Client: I have a 68-residue minibinder designed against a bacterial protein, the gamma subunit of 2-oxoglutarate ferredoxin oxidoreductase.

Target: MKEEIIIAGFGGQGVLSMGKILAYSGLMEGKEVTWMPAYGPEQRGGTANVTVIVSDEKISSPILSKYDAAIILNQPSLEKFESKLKPGGVLIYDGYGIIHPPTRKDIRVFRIDAMDAANEMNNAKAFNMIVLGGLLKIKPMVTLDSVIKGLKKTLPERHHHLIPMNEEAIKRGMELIREMK

Starting design: QEKELVEVKSPEEVREVIKRLKEYKKSGKIDVSDDYMKYLEEKGEKIIEALKEHNPPFILFAVPKPKN

Computed backbone of the complex, before any changes:
Amino acid sequence: MKEEIIIAGFGGQGVLSMGKILAYSGLMEGKEVTWMPAYGPEQRGGTANVTVIVSDEKISSPILSKYDAAIILNQPSLEKFESKLKPGGVLIYDGYGIIHPPTRKDIRVFRIDAMDAANEMNNAKAFNMIVLGGLLKIKPMVTLDSVIKGLKKTLPERHHHLIPMNEEAIKRGMELIREMK
Amino acid sequence: QEKELVEVKSPEEVREVIKRLKEYKKSGKIDVSDDYMKYLEEKGEKIIEALKEHNPPFILFAVPKPKN
């Protein structure tokens, strides 16, 4: 398997950390992994972006022009990255941050209302793990067990008590994601 | 062979990582094939290209973890 993924949204939405947890999850499975922020500075438009590659095979380059999957968490990111999906690729968006929905007809489009779900859980910090859960339902590149191991690797020991809540958020995301016609 | 993520901010840091991996292979601290080491060197060159062309703040990638 090989998944070439862009995650894009606002800086406060856990974009970089979602990508890092995904990268560590791949690492826990012994896979090849690359994590690269796309063109750092975005003070312009407020976009935070990260490219993640998870692969059973050798990774030839961290530079990507097209993606297998795009996680899109705000309108500016949709406008920038929808065109960069491969034909037949997967687009996952949260309806909260989107004004004009995706228009491509040659891709699979999924919606996950993760902001609403995080609010229902009274835990805004669950947002990025709900989104990650949606991704893993559609693109099961790593197992939930590997994500839990990745969380243990990335979180300080004093925060390991938060892992069950993160696991609950991931599972909720797996339930919520739906394909759009 | 266990892996870890390493962070690189510049071509020089990539070269340092690759140099350390070669030393680890020679000393037996990592157990990888010559073909896999060649892959790591080629990957390092592609990461250097990405750092120069796209100027990201840094890149993380998987490498073999040395024994203690």

How does it sit?

Consultant: Every structure and outcome here is a computed prediction, not a measurement. The binder's second strand pairs with a target strand, its Leu60 and Ala62 making backbone hydrogen bonds to the target's Trp35 and Val33. The loop just before it lies across target Trp35, Met36 and Pro37. From the first strand, Leu5 rests against target Tyr24, Leu27 and Val33.

The binder's second helix runs along the target loop from Lys58 to Ile63. There is also a polar cluster, where binder Lys3, Tyr36, Tyr39 and Lys43 surround target Glu32. Each candidate is compared with the reference, the best design so far, beginning with this one.

Client: What happens with Glu49Gln + Phe58Trp?

Consultant: Predicted affinity rises, and this becomes the reference. In the binder's loop, Trp58 lies against target Trp35 as phenylalanine did. On the helix, Glu49 only grazed target Ile63, and Gln49 has no lasting contact. The contacts don't explain the gain, and neither swap can take the credit alone.

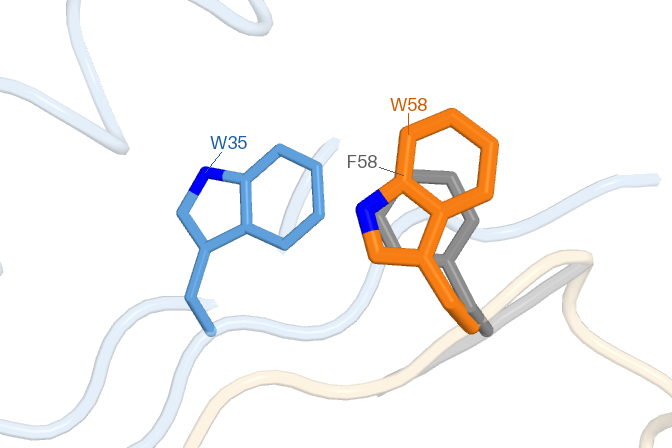
Phe58Trp beside target Trp35, with the old side chain in gray, the new one in orange and the target in blue. Here and below, any dashes link polar atoms that lie close in one sampled model; only those that persist from model to model count as bonds in the text.

Client: And Ala50Tyr + Ile59Trp?

Consultant: That candidate comes out far behind in the prediction. On the helix, Tyr50 adds target Met36 to alanine's contact with Ile63; on the strand, Trp59 keeps target Met36 and adds Pro62. Some hydrogen bonds appear elsewhere, but binder Lys43 loses its salt bridge to Glu32, and Lys3 its bond to the backbone of target Gly30. The large rings may be shifting the binder.

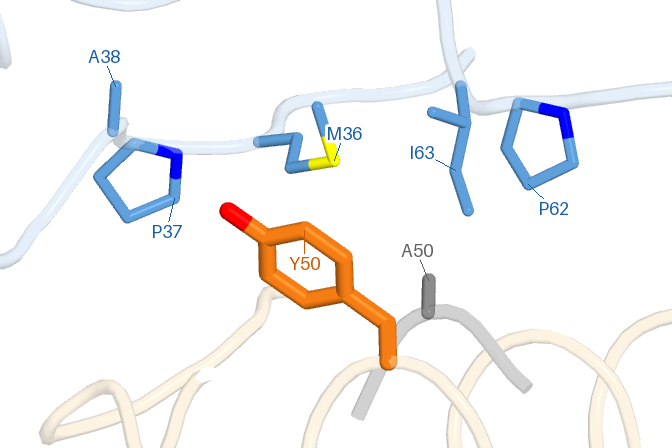
Ala50Tyr with target Met36, Pro37, Pro62 and Ile63.

Client: How about Leu60Tyr + Ala62Tyr?

Consultant: Predicted affinity falls sharply. The original residues paired with the backbone of target Trp35 and Val33, but this candidate cannot be placed reliably, so there are no new contacts to interpret. Perhaps the paired strands leave too little room for one or both tyrosines.

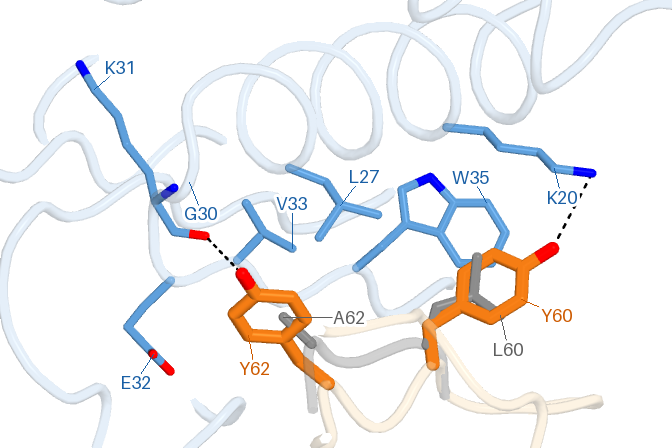
Leu60Tyr + Ala62Tyr with target Lys20, Leu27, Val33 and Trp35.

Client: What does Leu5Ile + Ile59Thr do?

Consultant: It is predicted to be harmful. Ile5 still meets target Tyr24 and Leu27 but misses Val33, possibly because it branches closer to the backbone than leucine. Thr59 stays on target Met36 and adds a hydrogen bond to the Trp35 backbone. Other contacts come and go, with binder Ile47 leaving target Pro62, so the cause is hard to locate.

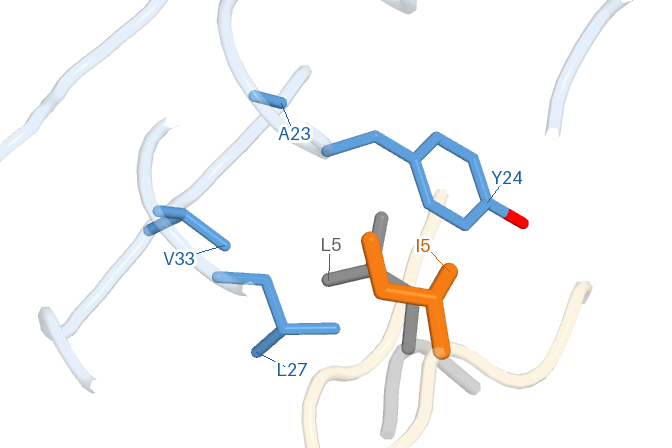
Leu5Ile among target Ala23, Tyr24, Leu27 and Val33.

Client: And Lys3Tyr + Phe61Val?

Consultant: The prediction puts it far behind. Tyr3 leans on target Leu27, giving up lysine's salt bridge to Glu32 and hydrogen bond to Gly30. Phe61 only brushed target Val33 and Thr34, and valine makes no stable contact. Binder Ala62 also loses its backbone bond to Val33, which suggests a loosened strand pairing.

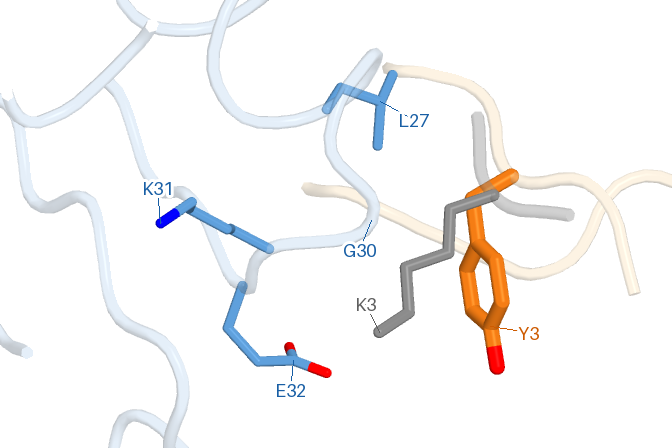
Lys3Tyr near target Leu27, Gly30 and Glu32.

Client: What about Asn55Ile + Ala62Val?

Consultant: There is a large fall in predicted affinity. Loop position 55 is marginal to the interface with either residue. Val62 presses its side chain against target Val33 but lacks alanine's backbone bond there, and binder Lys43 loses its salt bridge. Valine normally suits strands, yet here its branching may hold them apart.

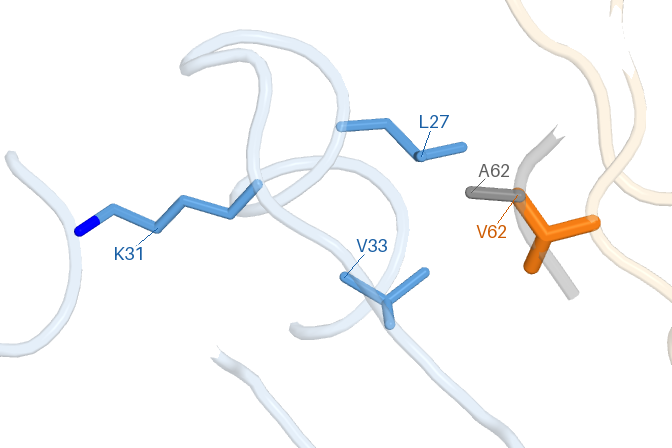
Ala62Val beside target Leu27, Lys31 and Val33.

Client: How does Lys3Phe + Ile47Val fare?

Consultant: It comes out behind in the prediction. On the helix, Val47 keeps isoleucine's contact with target Pro62. Phe3 merely skims target Leu27 and has no charge or side-chain donor to offer Glu32 and Gly30. That loss is the likelier cause, and it fits the result with tyrosine.

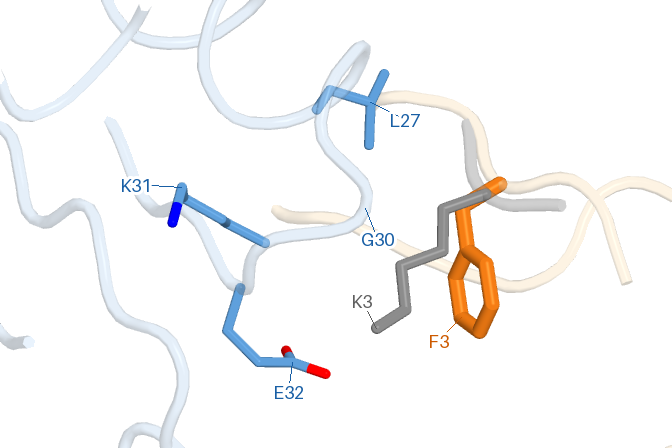
Lys3Phe with target Leu27, Gly30 and Glu32.

Client: And Lys46His + Ile59Met?

Consultant: The pair is predicted to be harmless, but brings no gain, so the reference stays. His46 keeps the helix against target Ser61 and adds a hydrogen bond to the backbone of Ser60. Met59 reaches target Pro62 as well as Met36. Extra contacts need not improve a design.

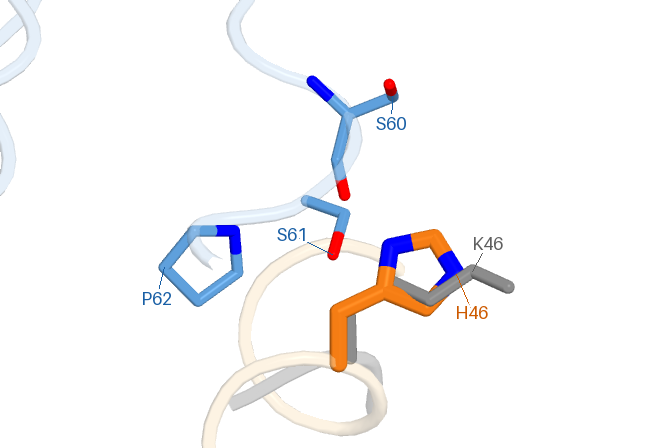
Lys46His along target Ser60, Ser61 and Pro62.

Client: What of Asp35Phe + Tyr36Phe?

Consultant: Predicted affinity falls. Phe35 lies against target Lys58 where aspartate formed a salt bridge. Phe36, lacking tyrosine's hydroxyl, loses the hydrogen bond to target Glu32 and hardly reaches it. This part of the helix faces charged residues, which plausibly prefer polar partners.

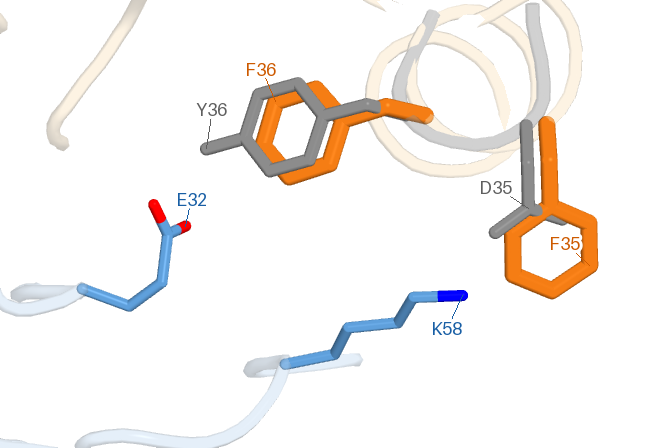
Asp35Phe + Tyr36Phe with target Glu32 and Lys58.

Client: And Tyr36Asn + Ile59Val?

Consultant: This candidate trails the reference in the prediction. Val59 preserves the contact with target Met36. Asn36 loses Glu32 and only grazes target Lys58. Taken with the phenylalanine result, that suggests position 36 needs both tyrosine's reach and its hydroxyl.

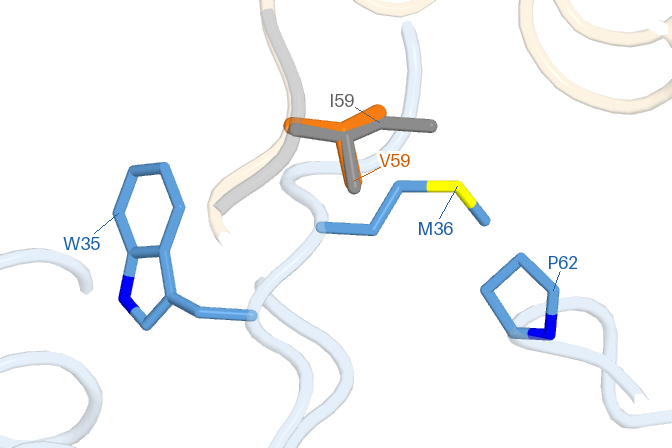
Ile59Val near target Trp35, Met36 and Pro62.

Client: What happens with Ala50Leu + Pro56Glu?

Consultant: It is predicted to be very harmful. Leu50 spreads from target Ile63 to Met36 and the target's Tyr39, while Glu56 gives up proline's contact with Met36. Binder His54 and Pro57 also come away from target Ile63 and Pro37. Bulk at 50, the loss of a rigid proline, or both may disturb the loop.

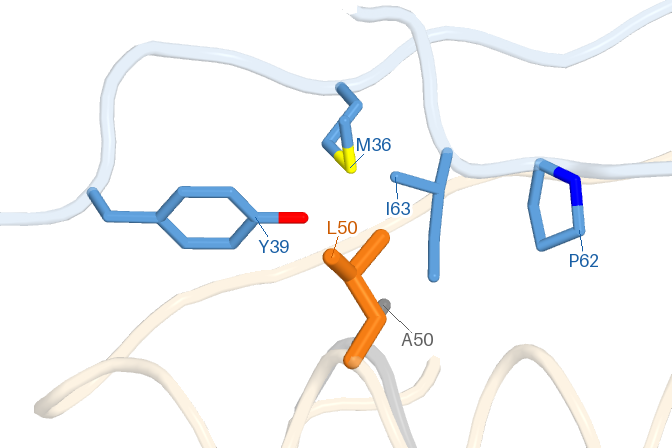
Ala50Leu among target Met36, Tyr39, Pro62 and Ile63.

Client: How about Leu5Phe + Asp35Glu?

Consultant: Predicted affinity drops steeply. Phe5 keeps leucine's partners and adds target Ala23, but nearby binder Lys3 loses its bond to Gly30. Glu35 does not hold the salt bridge to target Lys58 in this candidate. The ring may displace the first strand, though the swaps aren't separated.

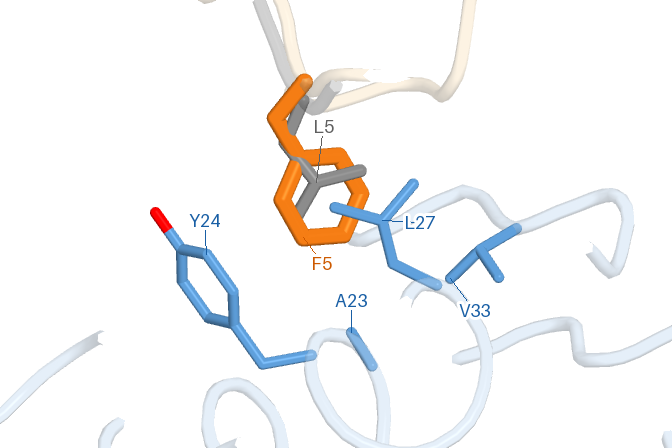
Leu5Phe with target Ala23, Tyr24, Leu27 and Val33.

Client: And Asp35Lys + Ala62Trp?

Consultant: It lands far behind in the prediction. Lys35 replaces the negative partner of target Lys58 with a like charge, and the contact disappears. Trp62 covers target Leu27, Lys31, Glu32 and Val33 but forfeits the backbone bond to Val33. As with valine, side-chain contact seems a poor exchange for strand pairing.

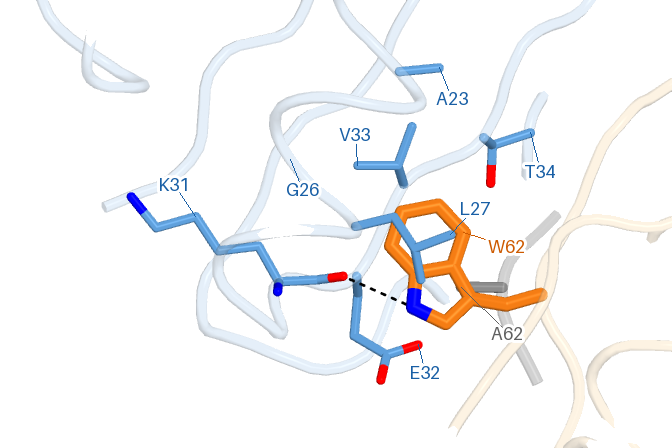
Ala62Trp amid target Leu27, Lys31, Glu32 and Val33.

Client: What does Asp35Glu + Leu60Ala do?

Consultant: Predicted affinity is about unchanged, and the swaps aren't kept. This time Glu35 retains the salt bridge to target Lys58. Ala60 loses leucine's contact with target Lys20 but still touches Trp35 and pairs with its backbone, which may matter more than side-chain size. The result also points suspicion toward Phe5 in the earlier Asp35Glu candidate.

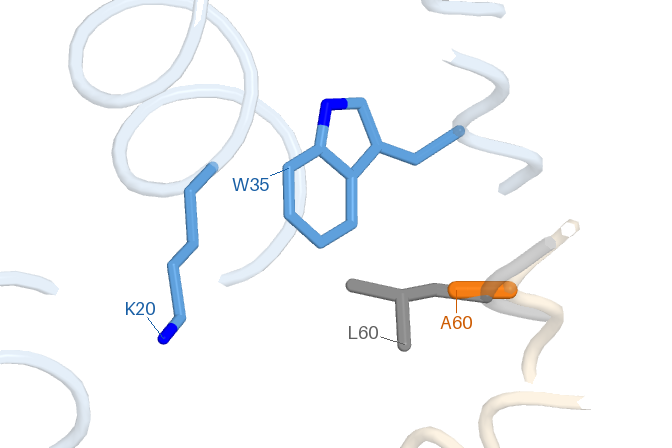
Leu60Ala beside target Lys20 and Trp35.

Client: And Glu4Val + Pro57Ile?

Consultant: Together they are predicted to do a lot of harm. Position 4, on the first strand, only skims target Leu27 either way. Pro57 sat against target Pro37 and Tyr39, and isoleucine retains just Tyr39. That seems little for so large a fall; proline may also be holding the loop in shape.

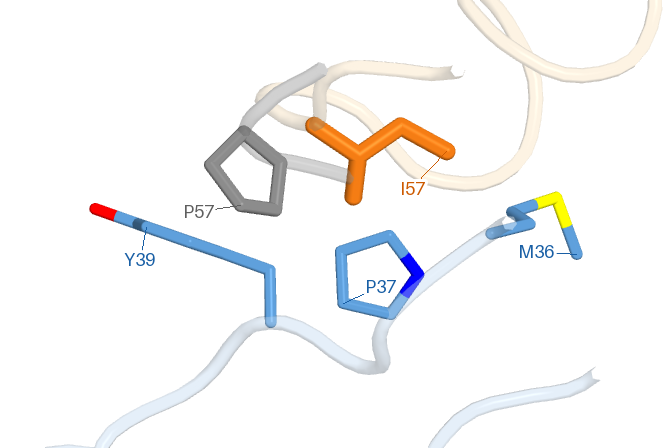
Pro57Ile near target Met36, Pro37 and Tyr39.

Client: What about His54Leu + Ala62Ser?

Consultant: It comes out ahead in the prediction and becomes the reference. At the helix end, Leu54 keeps histidine's contact with target Ile63 and adds Met36, both natural partners for a nonpolar side chain. Binder Gln49 now meets Ile63 too. Ser62 preserves the strand pairing and adds hydrogen bonds to target Glu32 and the Val33 backbone, so serine appears small enough to fit. Either swap could be responsible.

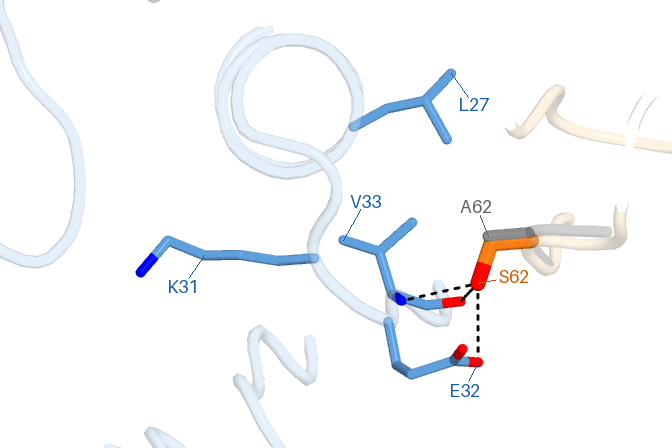
Ala62Ser with target Leu27, Lys31, Glu32 and Val33.

Client: And Lys43Leu + Trp58Phe?

Consultant: The pair is predicted to be helpful, and both swaps are kept. On the helix, Leu43 trades the salt bridge with Glu32 for nonpolar contact with the target's Ile59, while binder Tyr36 settles against Glu32. That glutamate may have enough partners without the lysine. Phe58 restores the starting residue and stays on target Trp35, so tryptophan seems dispensable there.

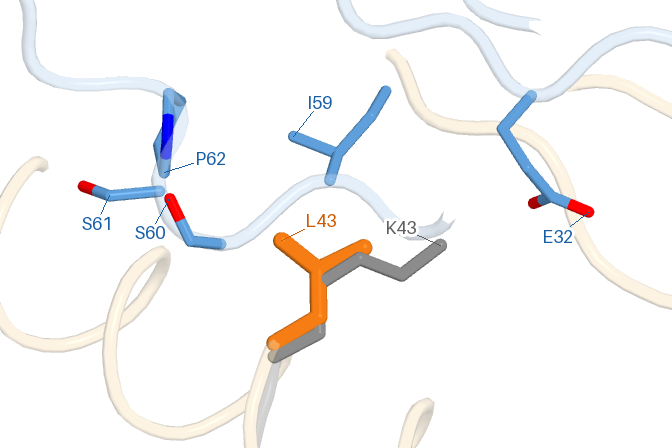
Lys43Leu near target Glu32, Ile59 and Pro62.

Client: Which design is best overall?

Consultant: That one, which comes out far ahead of the start in the prediction and has a confidently modelled interface. It carries Lys43Leu + Glu49Gln + His54Leu + Ala62Ser.

Final design: QEKELVEVKSPEEVREVIKRLKEYKKSGKIDVSDDYMKYLEELGEKIIQALKELNPPFILFSVPKPKN

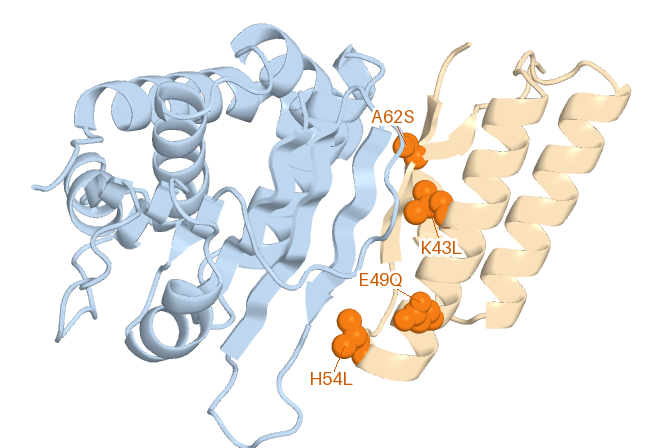
The final complex, with the target pale blue, the binder pale orange and the side chains that differ from the start as orange spheres.

Client: So what does this target want from a binder?

Consultant: The swaps came in pairs, so preferences at single positions are inferences. The predictions favor backbone pairing from binder positions 60 and 62 to target Trp35 and Val33, with a small residue at 62, serine or alanine. Position 60 tolerates leucine or alanine. Around target Glu32, they favor polar partners: Lys3, Tyr36, Tyr39 and Ser62.

Nonpolar contacts do best at moderate size: leucine at 5 for target Tyr24, Leu27 and Val33, at 43 for target Ile59, and at 54 for target Met36 and Ile63. The favored design also keeps Ile47 against target Pro62, a small Ala50, the prolines at 56 and 57, an aromatic ring at 58 and its own Ile59 against target Met36.

The predictions argue against bulky or branched residues at 62, enlarging 5 or 50, replacing the loop prolines, and removing the polar contacts of Lys3 or Tyr36. Touching more of the target tends not to pay when it costs the strand pairing.